Design review: a minibinder for an HxlR-type helix-turn-helix protein

The starting design is a 64-residue helical minibinder that lays its second and third helices against an HTH hxlR-type domain-containing protein from Lactobacillaceae. All structures and outcomes here come from prediction, and no affinity has been measured.

Target sequence: MKKKRKGGTTMAFEPVDCWIDAGLDSLLGKWKIPVLIQLRATPVLRFSDLQRALPDVTKKMLTQTLRELAADDLVQRTVYPTVPPKVEYRLTAHGQELIPTLDALHAWGIQHRAHLQASGQRGAGAE

Starting binder sequence: PSPYERFRALERRYGGGISKDTLLDFEVYFPTVLETVESPEELERLLAEVEEMFREERARLAAQ

Co-folded model of the target and the binder:
Amino acid sequence: MKKKRKGGTTMAFEPVDCWIDAGLDSLLGKWKIPVLIQLRATPVLRFSDLQRALPDVTKKMLTQTLRELAADDLVQRTVYPTVPPKVEYRLTAHGQELIPTLDALHAWGIQHRAHLQASGQRGAGAE
Amino acid sequence: PSPYERFRALERRYGGGISKDTLLDFEVYFPTVLETVESPEELERLLAEVEEMFREERARLAAQ
């Protein structure tokens, strides 16, 4: 039987909870942020529109990316049983709430890259 | 045969003459709706619906 230990350590610190991993898990992947950016720029897109906007993405990679974004409630699919059928993609309300965070990261990224170039650090003179 | 094999059979049977973009619409539609299917009866309805969509699209192209 496993012995139960209360928190009997006398160490001076308490680790803090960090939930950045939860947010990053929803964004990591080669195509997730690019897809979100396209949907910010154009509110409603079809699969073929996303393929044309992202010419290096394969059908398999885009399918999986959209499935993962939908599972995390960042993108919603709307299905129309018309002839021919139509599936449309758009940001959810929750996905739209993410956009300011991405914009802030983008702005910081621009400043960060300029900082590295000015200081001669990694990434300076990159093409 | 699997649901995807049955869809592929419809695509082979009806897909001649249909544009790549329109075929892609079918290829995205079927798996998307299939995710919500909970019974064999719903699967049969989905496949019948898709077959009818293919037939209607072919008829539209033939009338042009």

On the binder's second helix, Leu24 and Val28 rest against the target's Phe47, while Thr22, Phe26 and Tyr29 meet a target strand and loop running from Val79 to Val87. The binder's Asp21, Asp25, Glu27 and Glu35 form salt bridges with the target's Arg52, Arg46, Lys59 and the Arg67/Arg77 pair, respectively. From the third helix, Met53 and Glu56 reach the target loop at Val83. Each trial edits the baseline, meaning the best design so far.

The first trial is T32A/V33M/E57Y, and its predicted hold on the target is firmer than the starting design's. Ala32 keeps the contact threonine had with the target's Arg77. Met33 settles against the target's Val79, which valine only grazed, and Tyr57 lies against Val83 and Pro84 of the target loop, where glutamate made little contact. The binder's Phe26 and Arg60 also gain loop contacts, including a hydrogen bond from Arg60 to the Val83 backbone. Fuller coverage of this nonpolar surface may explain the gain, though no single edit can be credited. All three are carried forward.

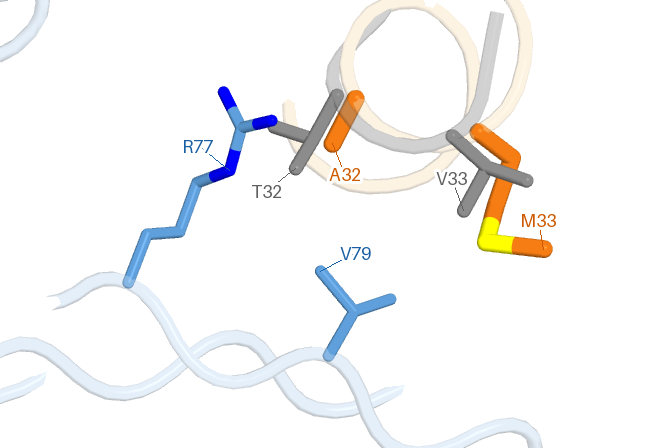
T32A and V33M beside the target's Arg77 and Val79, with old side chains in gray, new ones in orange and target residues in blue. Throughout, dashed lines are the polar contacts of just the one model drawn; some don't hold up in repeat predictions, and the text doesn't count them.

P31T, on the second helix, produces tighter predicted binding than the baseline. Proline had no steady target contact, and threonine only brushes the target's Arg67. The binder's Tyr29 loses the target's Val87, and its Arg8 comes near the like-charged target Lys59, so the contacts do not explain the gain. Replacing proline restores a backbone NH and may let the helix sit better. Thr31 joins the baseline.

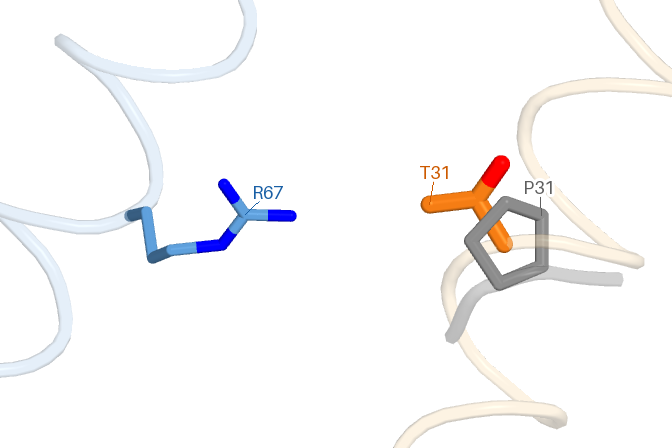
P31T near the target's Arg67.

According to the prediction, M33V/A48E/R60Q makes the binder about as good at holding the target as before. Val33 withdraws to the edge of the target's Val79, and Gln60 gives up arginine's hydrogen bond and most of its contact with the target's Val83. Binder position 48, on the third helix, has no steady contact either way. The lost contacts seem dispensable, although a new one between the binder's Tyr29 and the target's Tyr80 may compensate. The baseline stays.

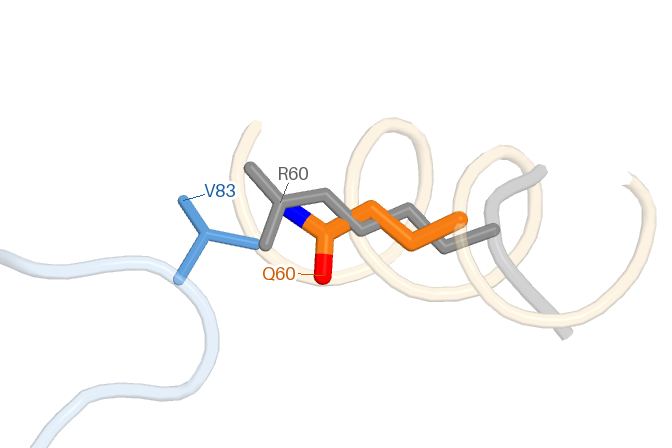
R60Q beside the target's Val83.

In the modelled complex, the A32D variant binds far less favorably than the baseline. Alanine sat against the target's Arg77, so an acid might seem a natural partner, yet the variant has no reliable placement on the target. Perhaps the site is too close-fitting for a carboxylate to stay hydrated or form a good salt bridge. Ala32 is retained.

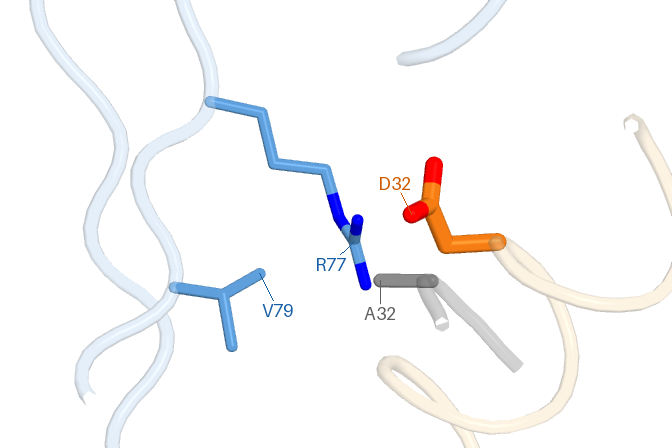
A32D with the target's Arg77 and Val79.

E27Y/A32S/E56S pushes predicted binding downward. Tyr27 still lies along the target's Lys59 and adds a hydrogen bond to its Thr63, but glutamate's salt bridge to Lys59 is gone. Ser32 and Ser56 keep their predecessors' contacts with the target's Arg77 and Val83, while the binder's Met53 slips off Val83. The lost charge pair is a plausible cause, though the edits are not separated. None is kept.

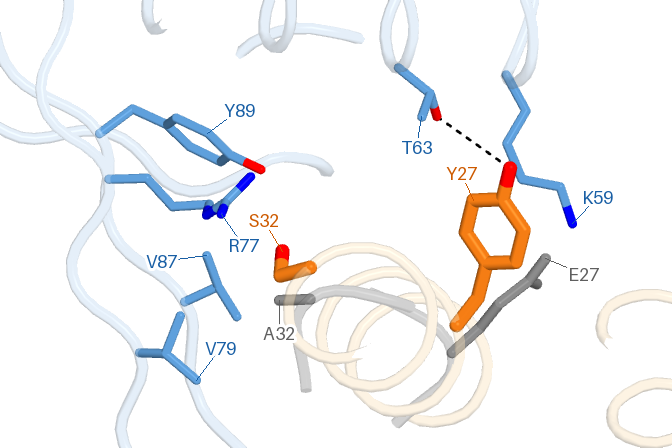
A32S and E27Y among the target's Lys59, Thr63, Arg77 and Val79.

The Y29I variant's affinity is estimated to be much lower than the baseline's. Tyrosine spanned the target's Val79, Pro81 and Pro85, whereas isoleucine picks up Val87 but misses Pro81. The binder's Met53 also loses the target's Pro81 and Val83, and Ala32 loses Arg77. Aromatic rings stack well against proline, and this one probably helps seat both helices in a way a shorter, branched side chain cannot. Tyr29 stays.

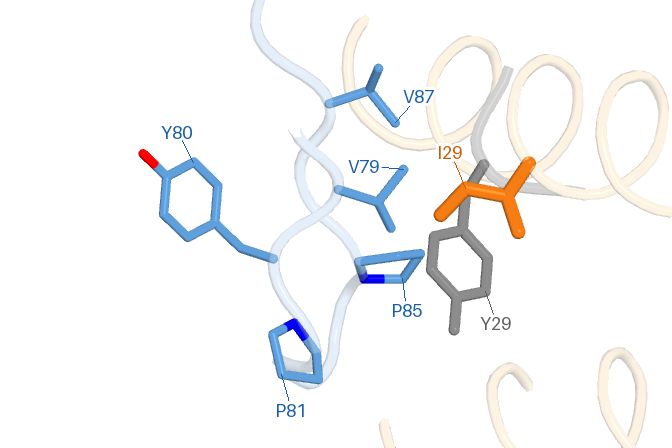
Y29I against the target's Val79, Pro81, Pro85 and Val87.

Judged against the baseline, R8N/D25S/E35F has a far looser predicted hold. Asn8, on the first helix, removes a likely repulsion with the target's Lys59. However, Ser25 trades the salt bridge with the target's Arg46 for a hydrogen bond to the Pro85 backbone, and Phe35 merely leans on the target's Arg67, where glutamate paired with both Arg67 and Arg77. Stripping acids from such a basic surface probably outweighs any relief. The baseline is unchanged.

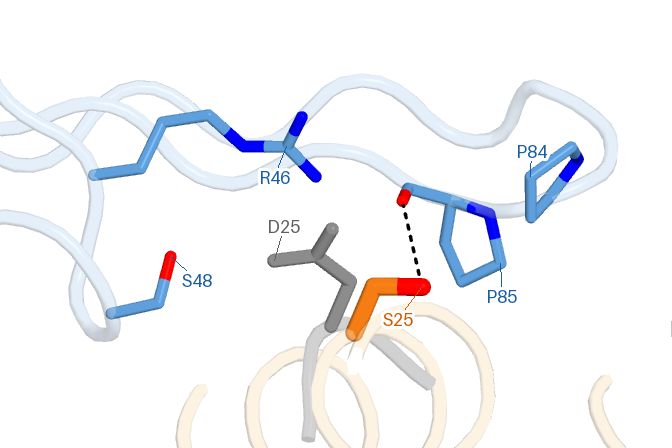
D25S near the target's Arg46, Ser48 and Pro85.

V28A yields tighter computed binding than the baseline. Alanine touches the same target residues as valine, Phe47 and Val87, and its neighbors gain contacts: the binder's Leu24 reaches the target's Gln51, and Asp25 hydrogen-bonds to the side chain and backbone of the target's Ser48. The smaller residue apparently lets the second helix settle closer, and alanine also suits a helix better than valine does. Ala28 is carried forward.

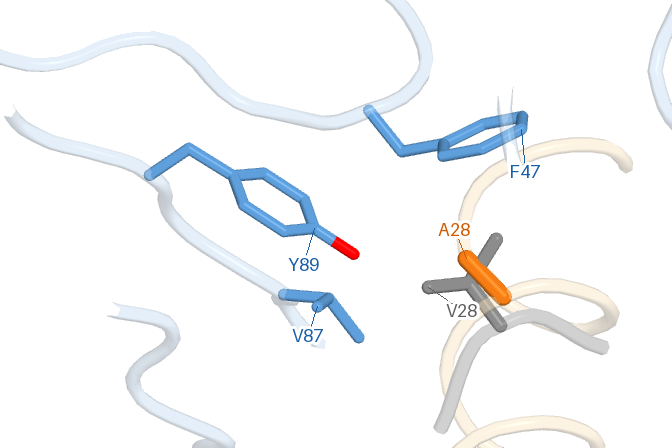
V28A facing the target's Phe47 and Val87.

The prediction has T22Y/M53Q/Y57I making the binder much worse at holding the target. Tyr22 meets the target's Pro84 as threonine did. Gln53 keeps only Pro85 of the target patch that methionine covered, losing Pro81 and Val83, and Ile57 has no steady contact where tyrosine met Val83 and Pro84. The binder's Phe26 and Ala28 shed contacts too. A weakened nonpolar grip on the loop is the likely cause, with each edit's share unknown. All three are discarded.

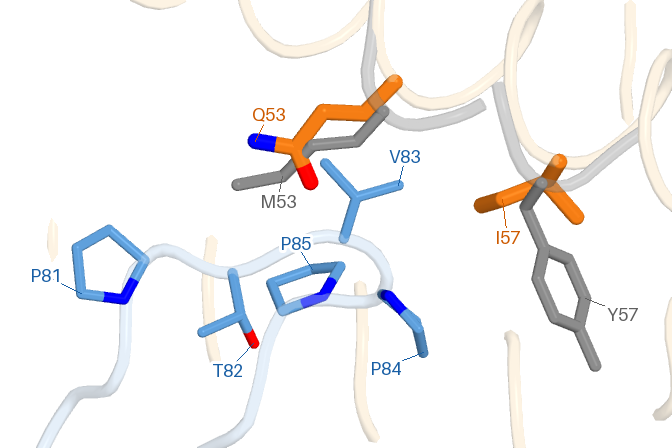
M53Q and Y57I along the target loop from Pro81 to Pro85.

Modelled with the target, the L24Y variant binds less favorably than the baseline. Leucine fitted among the target's Phe47, Ser48, Gln51 and Lys59, and tyrosine keeps these contacts except Ser48. The long, flat ring probably fits this recess less well than a compact aliphatic group. Leu24 remains.

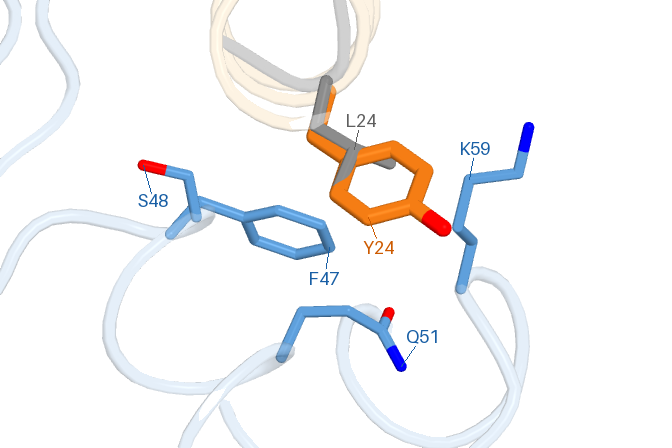
L24Y among the target's Phe47, Ser48, Gln51 and Lys59.

D25E/E35R/E56A drives predicted binding sharply down. Glu25 gains hydrogen bonds to the target backbone at Phe47 and Val87 but loses the Arg46 salt bridge, despite keeping its charge. Arg35 replaces the salt bridges to the target's Arg67 and Arg77 with a positive charge beside Arg67. Ala56 still touches the target's Val83, while the binder's Met53 leaves that residue and Leu24 leaves Phe47. Charge reversal and the longer acid could both contribute, and the baseline stands.

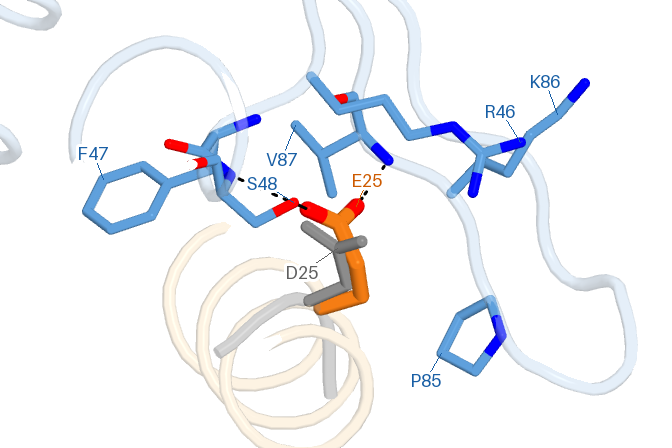
D25E near the target's Arg46, Phe47, Ser48 and Val87.

For Y57Q, the estimated affinity is close to the baseline's. Glutamine keeps the contact with the target's Pro84 and lets go of Val83. The ring thus appears optional at this third-helix position, which cautions against crediting it for the first trial's gain. Tyr57 stays in the baseline.

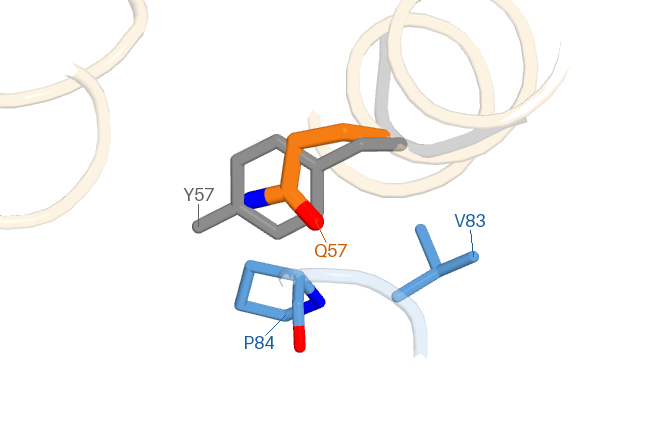
Y57Q beside the target's Val83 and Pro84.

With F26E, the predicted hold is looser than the baseline's. Phenylalanine covered the target's Pro84 and Pro85, and glutamate reaches only Pro85. Although the target site is rich in positive charge, these prolines offer an acid no partner and probably prefer a broad nonpolar face. Phe26 is kept.

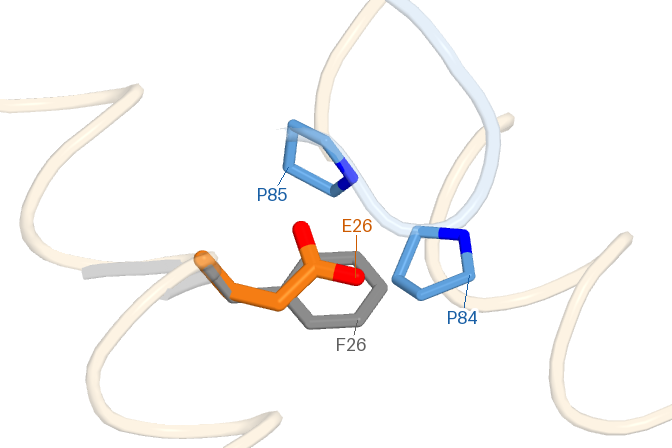
F26E against the target's Pro84 and Pro85.

L24A/Y57F/R60L produces much looser predicted binding. Ala24 only skims the target's Phe47, Ser48 and Gln51 and no longer reaches Lys59. Phe57 preserves tyrosine's loop contacts, while Leu60 loses the hydrogen bond to the target's Val83 and hardly meets that residue. Since earlier changes at binder positions 57 and 60 were tolerated, the emptied leucine site is the leading suspect, though it is not tested alone. The edits are dropped.

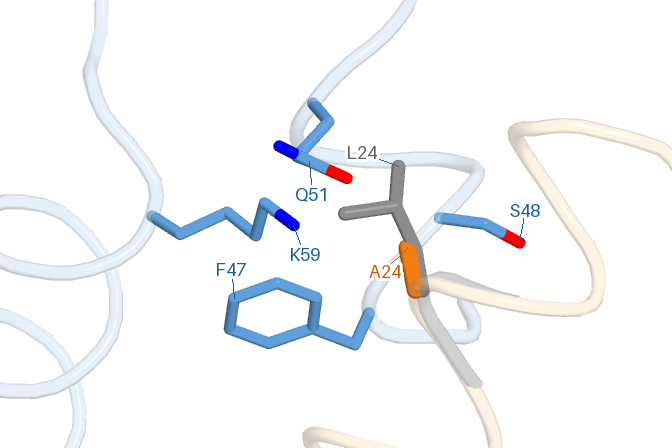
L24A with the target's Phe47, Ser48, Gln51 and Lys59.

By the prediction, D25Y leaves the binder far worse at holding the target. Aspartate paired with the target's Arg46 and hydrogen-bonded to Ser48, whereas the tyrosine variant cannot be placed with confidence. A bulky neutral ring cannot supply the salt bridge and may also crowd the site. Asp25 stays, its importance now supported by a single edit.

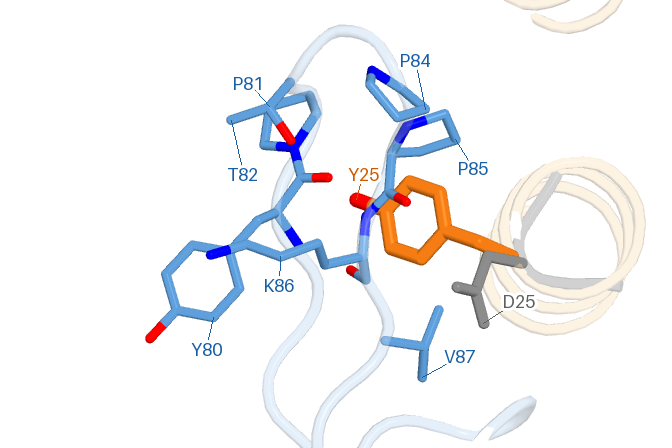
D25Y, with the variant laid onto the earlier design's pose, near the target's Pro84, Pro85, Lys86 and Val87.

In the computed complex, the E56L variant binds about as favorably as the baseline. Leucine touches the target's Val83 just as glutamate did, while the binder's Arg60 stops resting against that residue. Extra hydrophobicity seems to buy nothing here, so Glu56 remains.

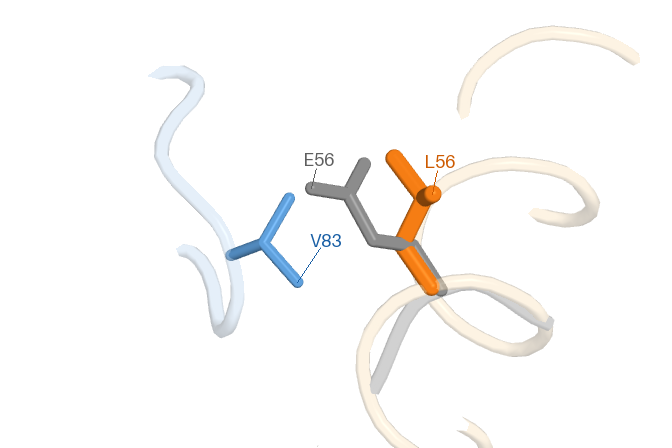
E56L beside the target's Val83.

The best design overall comes from the V28A trial and differs from the start by V28A/P31T/T32A/V33M/E57Y. It is predicted to bind far better than the starting design, with a confidently modelled interface.

Final binder sequence: PSPYERFRALERRYGGGISKDTLLDFEAYFTAMLETVESPEELERLLAEVEEMFREYRARLAAQ

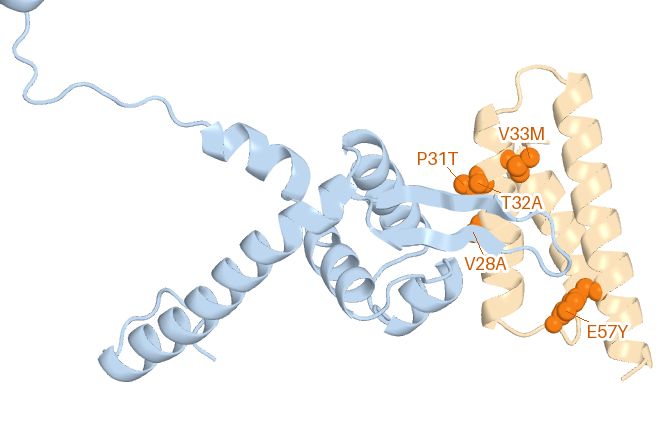
The whole final complex, with the target in pale blue, the binder in pale orange and side chains that differ from the start as orange spheres.

The predictions favor a closely seated second helix with well-fitted nonpolar side chains. On the binder, that means leucine at 24 beside the target's Phe47, aromatic rings at 26 and 29 against the proline-rich loop, alanine at 28 and 32, and threonine over proline at 31. Met53 probably supports the loop contact, though it was changed only alongside other residues. The predictions also favor acids facing the target's basic residues, most clearly Asp25 at Arg46 and Ser48. Glu27 at the target's Lys59 and Glu35 at its Arg67 and Arg77 look worth keeping on the evidence of combined edits, while the Asp21 pairing with the target's Arg52 is untested. Binder positions 33, 48, 56, 57 and 60 appear more forgiving. The changes to avoid are tyrosine at 24 or 25, loss of the ring at 26 or 29, aspartate at 32 and, less certainly, alanine at 24 or a positive charge at 35.